Designing a nanobody against a winged helix-turn-helix protein

How does a binder hold on to a surface where an aromatic ring and a proline lie among arginines, histidines and acidic side chains? It has to cover the nonpolar part while leaving the surrounding charges with either partners or water. The site belongs to a winged helix-turn-helix domain-containing protein from Burkholderiales, and the binder is a nanobody. All structures and outcomes here are computed rather than measured, with each effect judged by comparing predicted interfaces.

Target sequence: MAKKKATTRAAALKQILVQIPGNDSASQRQRALTAMQTLGSVTTFELMRHLDVYDPRPRIFELRHHHGHSIKTVTRVEQTEAGVPHRVGVYLLEVAQ

Starting nanobody: EVQLVESGGGVVQPGGSLRLSCAASGFSISNADVYWYRQAAGIERELIARIRDDGGIEYVDSVKGRFTISRDNSENTMYLQMNSLRAEDTGLYYCAAEEFIEGSPDAEGYWGQGTLVTVSS

The predicted pose of the binder on its target:
């Protein structure tokens, strides 16, 4: 059967994890990169919760500063369900071409 | 000008110890995530230890219990104590840092030049 398109952001992220499994640094970088490419952005929470990128900071550092990807970081303040403000890191891939 | 300068590499027998230092200038390591990476021949350089700016410390499994990362903020220097060295620990050891600046959309990243550790049987 043809794959169903994901209707939510979480479902799309889960599909990336299914298609790019593994716990090594290269697999984690590839999942992060694919999420940025296909969804426009990925948050630190999404990397940890949905993509099994347990420690996102070194993976983003490696993508940026060793592999040469142009990744922009934006910090947003969001409310938790309890109404507590939270800083959320958002990563965006800038495609030069 | 930002610099990270590693020192302390050398030749050691299996089971031996070395202490690597990484002196930083041009930024404060207290405002940064600080890292040690290792690159063996034919392998992509890999993170082995990290101190977050909040003080949290993490190691890869292959070095847990043998290596200790630390920093001295007053000397702006980080260290890697390496004990029980094995032949597979041979490689170039790089320190690295990611500095976070409020108002910047991107963190600044820095690498050292590397210091060679050789564990010869």
């Amino acid at each position: 059967m043809a794959k169903k398109k994901a209707t939510t952001r979480a479902a799309a992220l889960k599909q990336i994890l299914v298609q790019i499994p593994g716990n090594d640094s290269a697999s984690q970088r590839q999942r992060a990169l694919t999420a940025m490419q296909t969804l426009g952005s990925v948050t630190t929470f999404e990397l940890m919760r949905h993509l099994d990128v347990y420690d996102p900071r070194p993976r983003i550092f490696e993508l940026r500063h060793h592999h040469g990807h142009s990744i922009k970081t934006v910090t947003r303040v969001e409310q938790t369900e309890a109404g507590v403000p939270h800083r959320v890191g958002v990563y965006l891939l800038e495609v030069a071409q | 000008e930002v610099q990270l300068v590693e020192s302390g590499g050398g030749v050691v027998q299996p089971g031996g110890s070395l202490r690597l230092s990484c002196a930083a200038s041009g930024f404060s390591i207290s405002n940064a995530d600080v890292y040690w990476y290792r690159q063996a021949a034919g392998i992509e350089r890999e993170l082995i230890a990290r101190i977050r700016d909040d003080g949290g410390i993490e190691y890869v499994d292959s070095v847990k219990g043998r290596f200790t990362i630390s920093r001295d903020n007053s000397e702006n220097t980080m260290y890697l104590q390496m004990n029980s060295l094995r032949a597979e620990d041979t490689g170039l050891y790089y320190c690295a840092a990611e500095e976070f600046i409020e108002g910047s959309p991107d963190a600044e990243g820095y690498w050292g030049q590397g210091t060679l550790v050789t564990v010869s049987s």

Numbering runs sequentially along each chain, without an antibody scheme. At the start, the binder's Tyr35, Tyr37, Ala96, Glu98 and Trp111 gather around target Phe61, while its Asp33, Glu44 and Arg50 form salt bridges with target Arg57, Arg29 and Asp55, respectively. Each candidate is made from the best design so far and compared with it.

What happens when A97E and F100S are made together in the binder's CDR3 loop? Ala97 only grazes target Phe61, while Phe100 rests against target Arg57. The candidate ranks lower and is set aside. It has no reliable predicted placement. Losing the aromatic contact or adding a charge near Phe61 could be responsible, but the two effects cannot be separated.

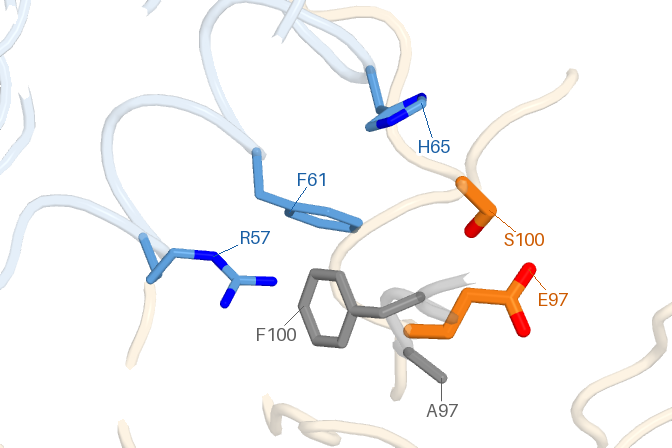
A97E and F100S are laid onto the earlier design's pose, with old side chains in gray, new ones in orange, and target Arg57, Phe61 and His65 in blue. These views use one predicted model apiece and draw its polar contacts as dashes; the discussion ignores those that don't recur across predictions.

How does A96L fare? The methyl group of Ala96, at the base of CDR3, sits against target Phe61. The replacement is predicted to be damaging, so alanine stays. The complex cannot be modelled with confidence, but a plausible reading is that leucine needs more room than this spot offers.

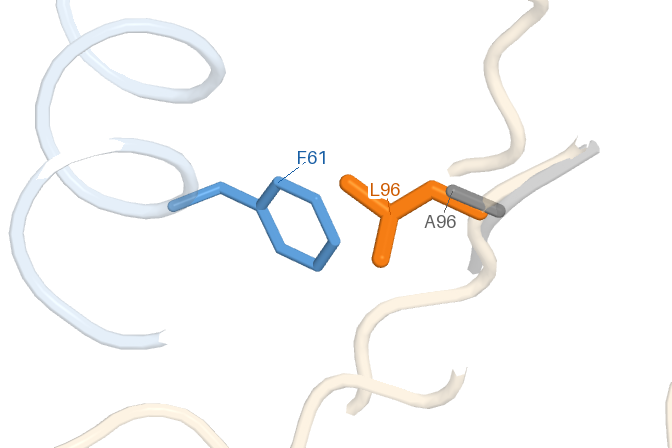
A96L is shown on the earlier design's pose beside target Phe61.

What does the charge reversal E108K do? Glu108 in CDR3 makes only glancing contact with target His65. The result is a predicted gain, and Lys108 is carried forward. The lysine itself still hardly reaches His65, but elsewhere binder Asp53 gains a salt bridge with target Arg57, and binder Glu98 a hydrogen bond to His65. Binder Arg52 also comes near the like charge of Arg57. The benefit may therefore be indirect, through a shift in how the loops settle.

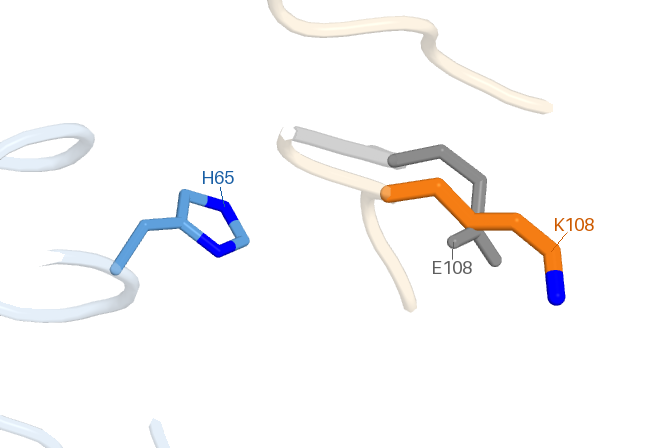
E108K is shown with target His65.

And the same kind of reversal nearby, D106K? In the best design so far, Asp106 of CDR3 lies against target Lys72 and forms a salt bridge with it. This candidate comes out ahead in the prediction, and Lys106 is kept. It pairs with target Glu94, while binder Glu98 adds packing against target His65. With both charges available on this part of the target, the pairing with Glu94 may simply suit the loop's geometry better.

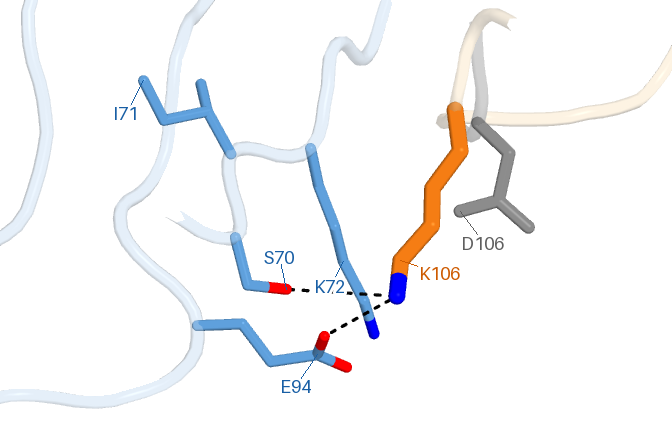
D106K appears among target Ser70, Ile71, Lys72 and Glu94.

What comes of R52Q in CDR2? Binder Arg52 leans on target Arg57, bringing two positive charges together. The ranking is essentially unchanged, and arginine remains. Gln52 keeps the packing without the charge, which suggests that the apparent repulsion costs little.

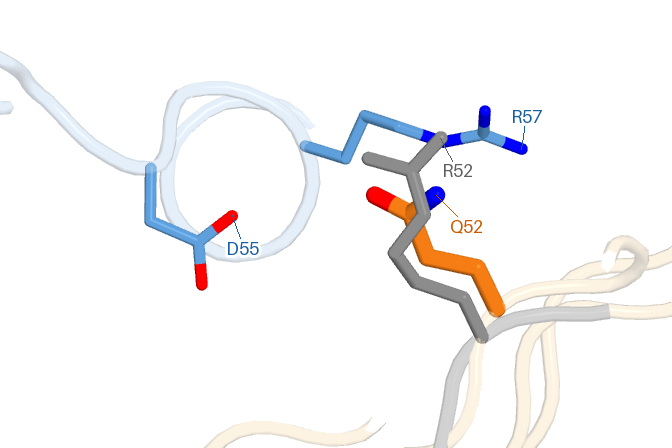
R52Q is drawn with target Asp55 and Arg57.

How does CDR3 respond to P105V? Pro105 touches target Lys72 and shares a backbone-to-backbone hydrogen bond with target Thr73. Valine is predicted to be tolerated, ranking about level, and is not adopted. It preserves both interactions and adds packing against Thr73 and Val74 on the same target strand. The backbone pairing probably matters more here than extra side-chain contact.

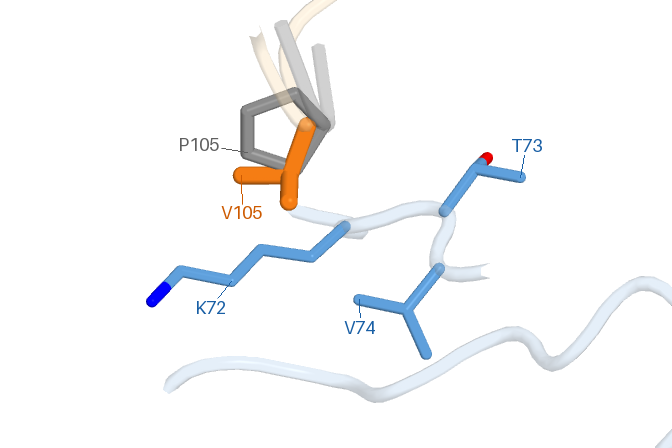
P105V is shown alongside target Lys72, Thr73 and Val74.

What about an aromatic ring at the base of CDR3, through A96Y? Ala96 is still in contact with target Phe61. The predicted loss is large, and the candidate is dropped. No trustworthy arrangement of the two proteins emerges. Although aromatic rings often pack well together, the results for leucine and the bigger tyrosine both point to a lack of space.

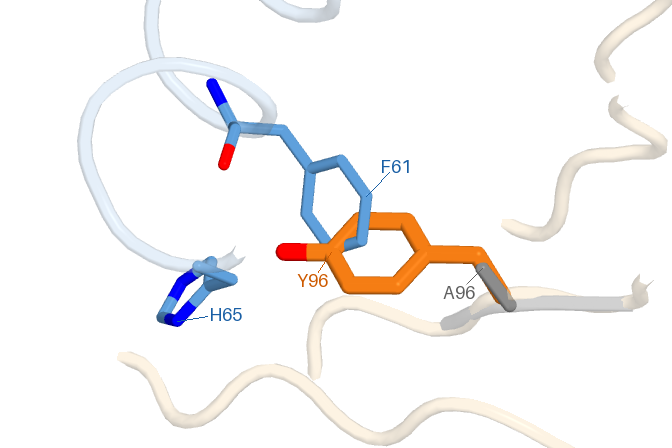
A96Y is laid onto the earlier design's pose near target Phe61 and His65.

Where does D53R place the design? Asp53 in CDR2 forms a salt bridge with target Arg57. The candidate underperforms in silico, so aspartate is retained. Arg53 finds no lasting partner, and the bridge from binder Asp33 to Arg57 disappears too. Binder Arg50 gains packing against target Pro58, and binder Gly109 a backbone hydrogen bond to target His65, but these evidently do not compensate. The added positive charge likely unsettles the acidic surroundings of Arg57.

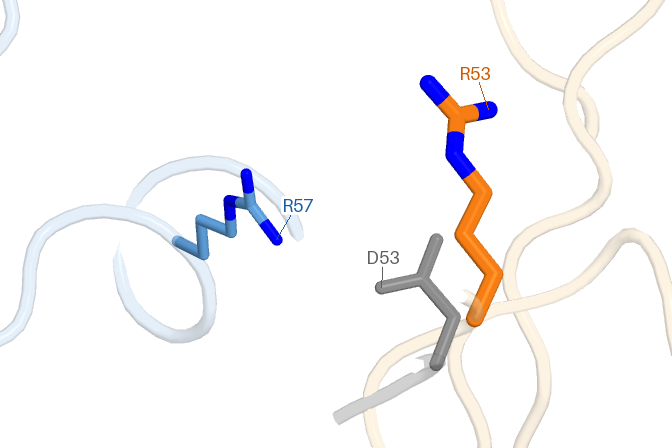
D53R is pictured with target Arg57.

What if the same position turns neutral, as in D53S? This again removes the binder's Asp53 bridge to target Arg57. The prediction is roughly a tie, and the best design so far stands. Ser53 only brushes Arg57, while binder Glu44 gains a hydrogen bond to target His67. The bridge thus seems dispensable, implying that the trouble with arginine lies in its charge or bulk.

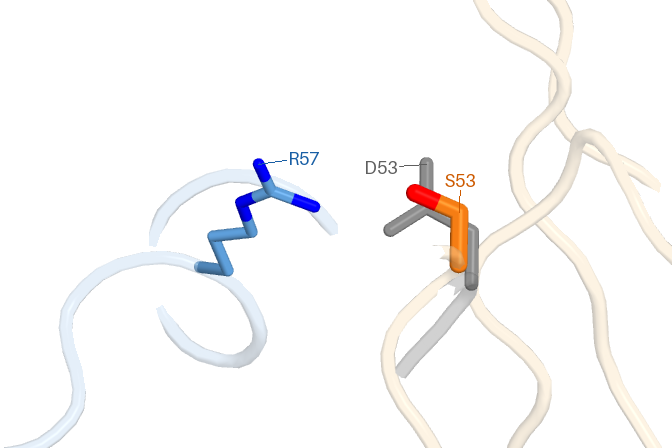
D53S is shown next to target Arg57.

How do Y35K and P105N perform as a pair? Tyr35 in CDR1 covers target Pro58 and Phe61, and Pro105 in CDR3 meets target Lys72 and the backbone of Thr73. The pair ranks far lower, and neither replacement is kept. The modelled placement is too uncertain to read. A charged lysine on the nonpolar patch is the likelier cause, since position 105 accepts valine, but neither replacement is tested alone.

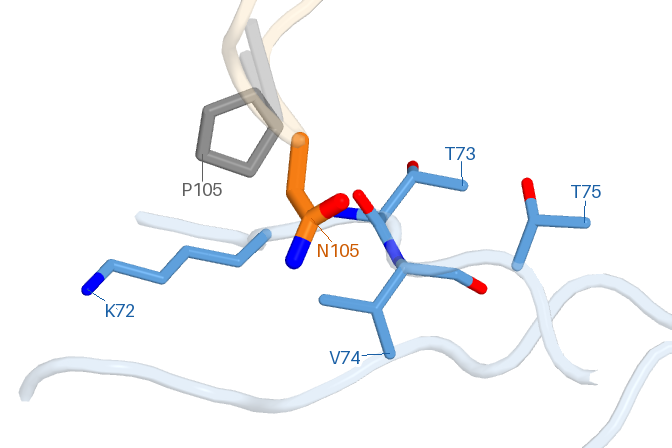
P105N is shown on the earlier design's pose with target Lys72, Thr73, Val74 and Thr75.

What is the effect of E98P? Glu98 in CDR3 lies against target Phe61 and His65, forms a salt bridge with target Arg64 and hydrogen-bonds to His65. Proline is predicted to be severely damaging and is rejected. It yields no dependable model of the complex. Proline cannot supply the polar interactions of a carboxylate and also restricts the backbone, so both chemistry and loop shape may suffer.

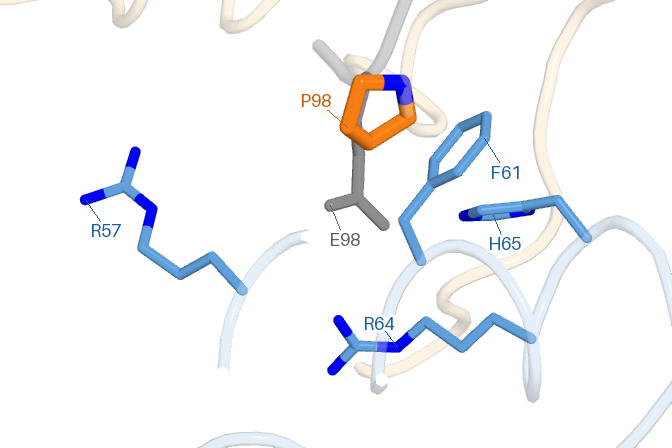
E98P is laid onto the earlier design's pose among target Arg57, Phe61, Arg64 and His65.

What follows when G109E puts a side chain on a CDR3 glycine? Gly109 makes only faint contact with target Phe61 and His65. The candidate comes out far behind in the prediction, and glycine stays. Its position on the target is unresolved. Glutamate may crowd the target's helix, or the loop may need a backbone bend that glycine adopts most easily.

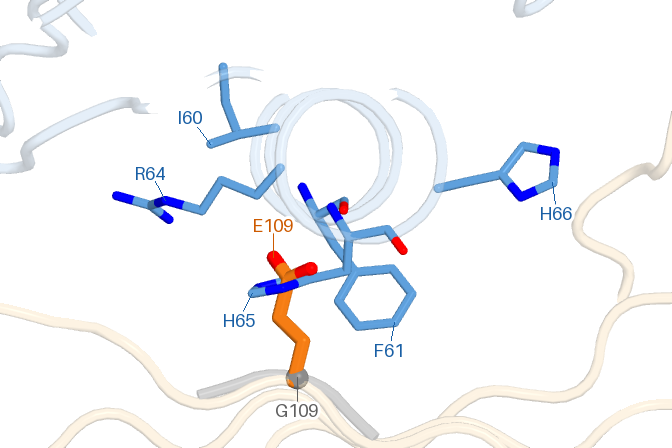
G109E appears on the earlier design's pose with target Ile60, Phe61, Arg64, His65 and His66.

How does an acid in CDR2, R52D, compare? Binder Arg52 touches the similarly charged target Arg57. The replacement brings a predicted loss and is not carried forward. Yet Asp52 both packs against Arg57 and forms a salt bridge with it, so the contacts do not explain the result.

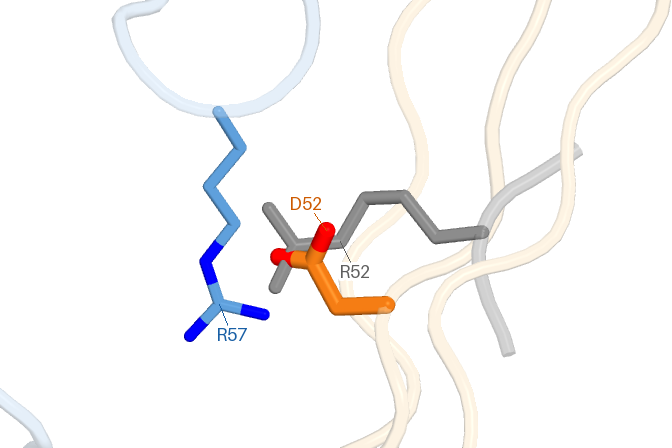
R52D is drawn beside target Arg57.

What do Y35L and A107R do together? Tyr35 in CDR1 spans target Pro58 and Phe61, whereas Ala107 in CDR3 just skims target Arg64 and His65. The combination underperforms in silico by a wide margin and is discarded. Leu35 reaches Phe61 but no longer Pro58, and Arg107 lies against Arg64. Thinner cover of the nonpolar patch and the meeting of two arginines are both possible causes, and neither is isolated.

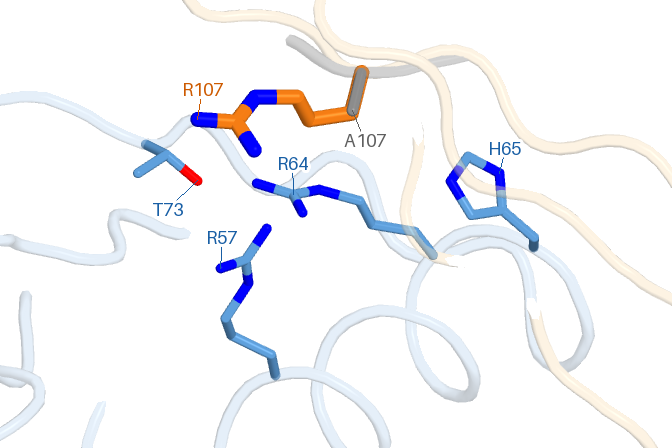
A107R is shown with target Arg57, Arg64, His65 and Thr73.

What does a long, flexible side chain bring in P105M? Pro105 of CDR3 rests on target Lys72 and bonds to Thr73 through the backbone. The candidate ranks about the same, leaving proline in place. Like valine, methionine retains the hydrogen bond and contacts target Lys72, Thr73 and Val74, again suggesting that more packing here adds little.

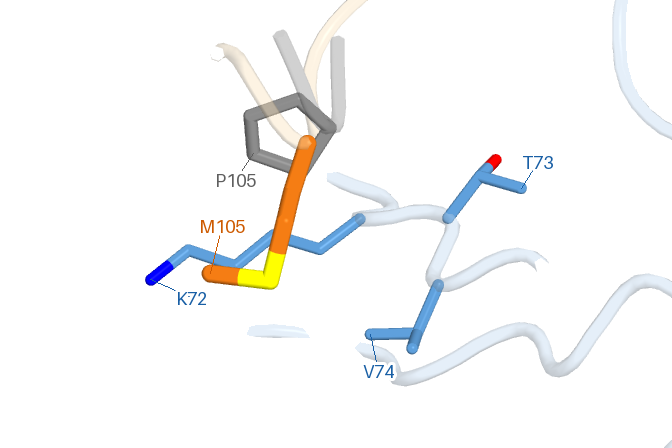
P105M is pictured along target Lys72, Thr73 and Val74.

How does the pairing of E58K with A107P turn out? Glu58 in CDR2 has no consistent target contact in the best design so far, and Ala107 in CDR3 scarcely meets target Arg64 and His65. This candidate ranks higher, and both replacements are kept. Lys58 lightly touches target Tyr54 and Asp55, Pro107 settles against Arg64, and binder Lys106 gains packing against target Lys72. Lysine may suit the acidic Asp55 and proline may steady the loop, but their separate contributions are unknown.

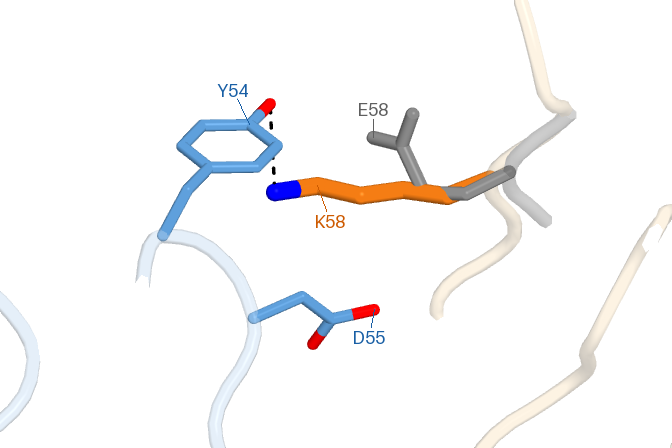
E58K is shown near target Tyr54 and Asp55.

The best design overall carries E58K, D106K, A107P and E108K. It ranks far higher than the start, and its interface is predicted with confidence.

Final nanobody: EVQLVESGGGVVQPGGSLRLSCAASGFSISNADVYWYRQAAGIERELIARIRDDGGIKYVDSVKGRFTISRDNSENTMYLQMNSLRAEDTGLYYCAAEEFIEGSPKPKGYWGQGTLVTVSS

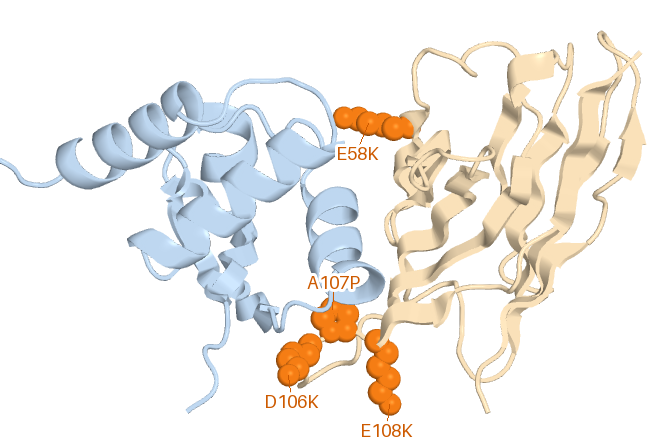
The whole final complex is shown with the target in pale blue, the binder in pale orange and the side chains that differ from the start as orange spheres.

What, then, does this target want from a binder? The predictions favor a close fit around target Pro58 and Phe61, supplied by the binder's aromatic Tyr35, Tyr37 and Trp111 together with Leu47. They favor small residues at binder positions 96 and 109, and a glutamate at 98 to engage target Arg64 and His65.

Around that core, the preferred design sets binder Asp33, Asp53 and Phe100 against target Arg57, although serine serves about as well at 53. Binder Glu44 and Arg50 pair with target Arg29 and Asp55. In CDR3, the predictions favor lysine at 106, which reaches target Glu94, and at 108, whose role seems indirect. Position 105 keeps its backbone bond to target Thr73 with proline, valine or methionine, and binder Lys58 and Pro107 are favored as a pair.

In the binder, the predictions argue against bulk at 96, proline at 98, glutamate at 109, arginine at 53 and aspartate at 52, despite the salt bridge that the last one makes. They also counsel caution in replacing Tyr35, Ala97 or Phe100, though that evidence comes only from paired replacements.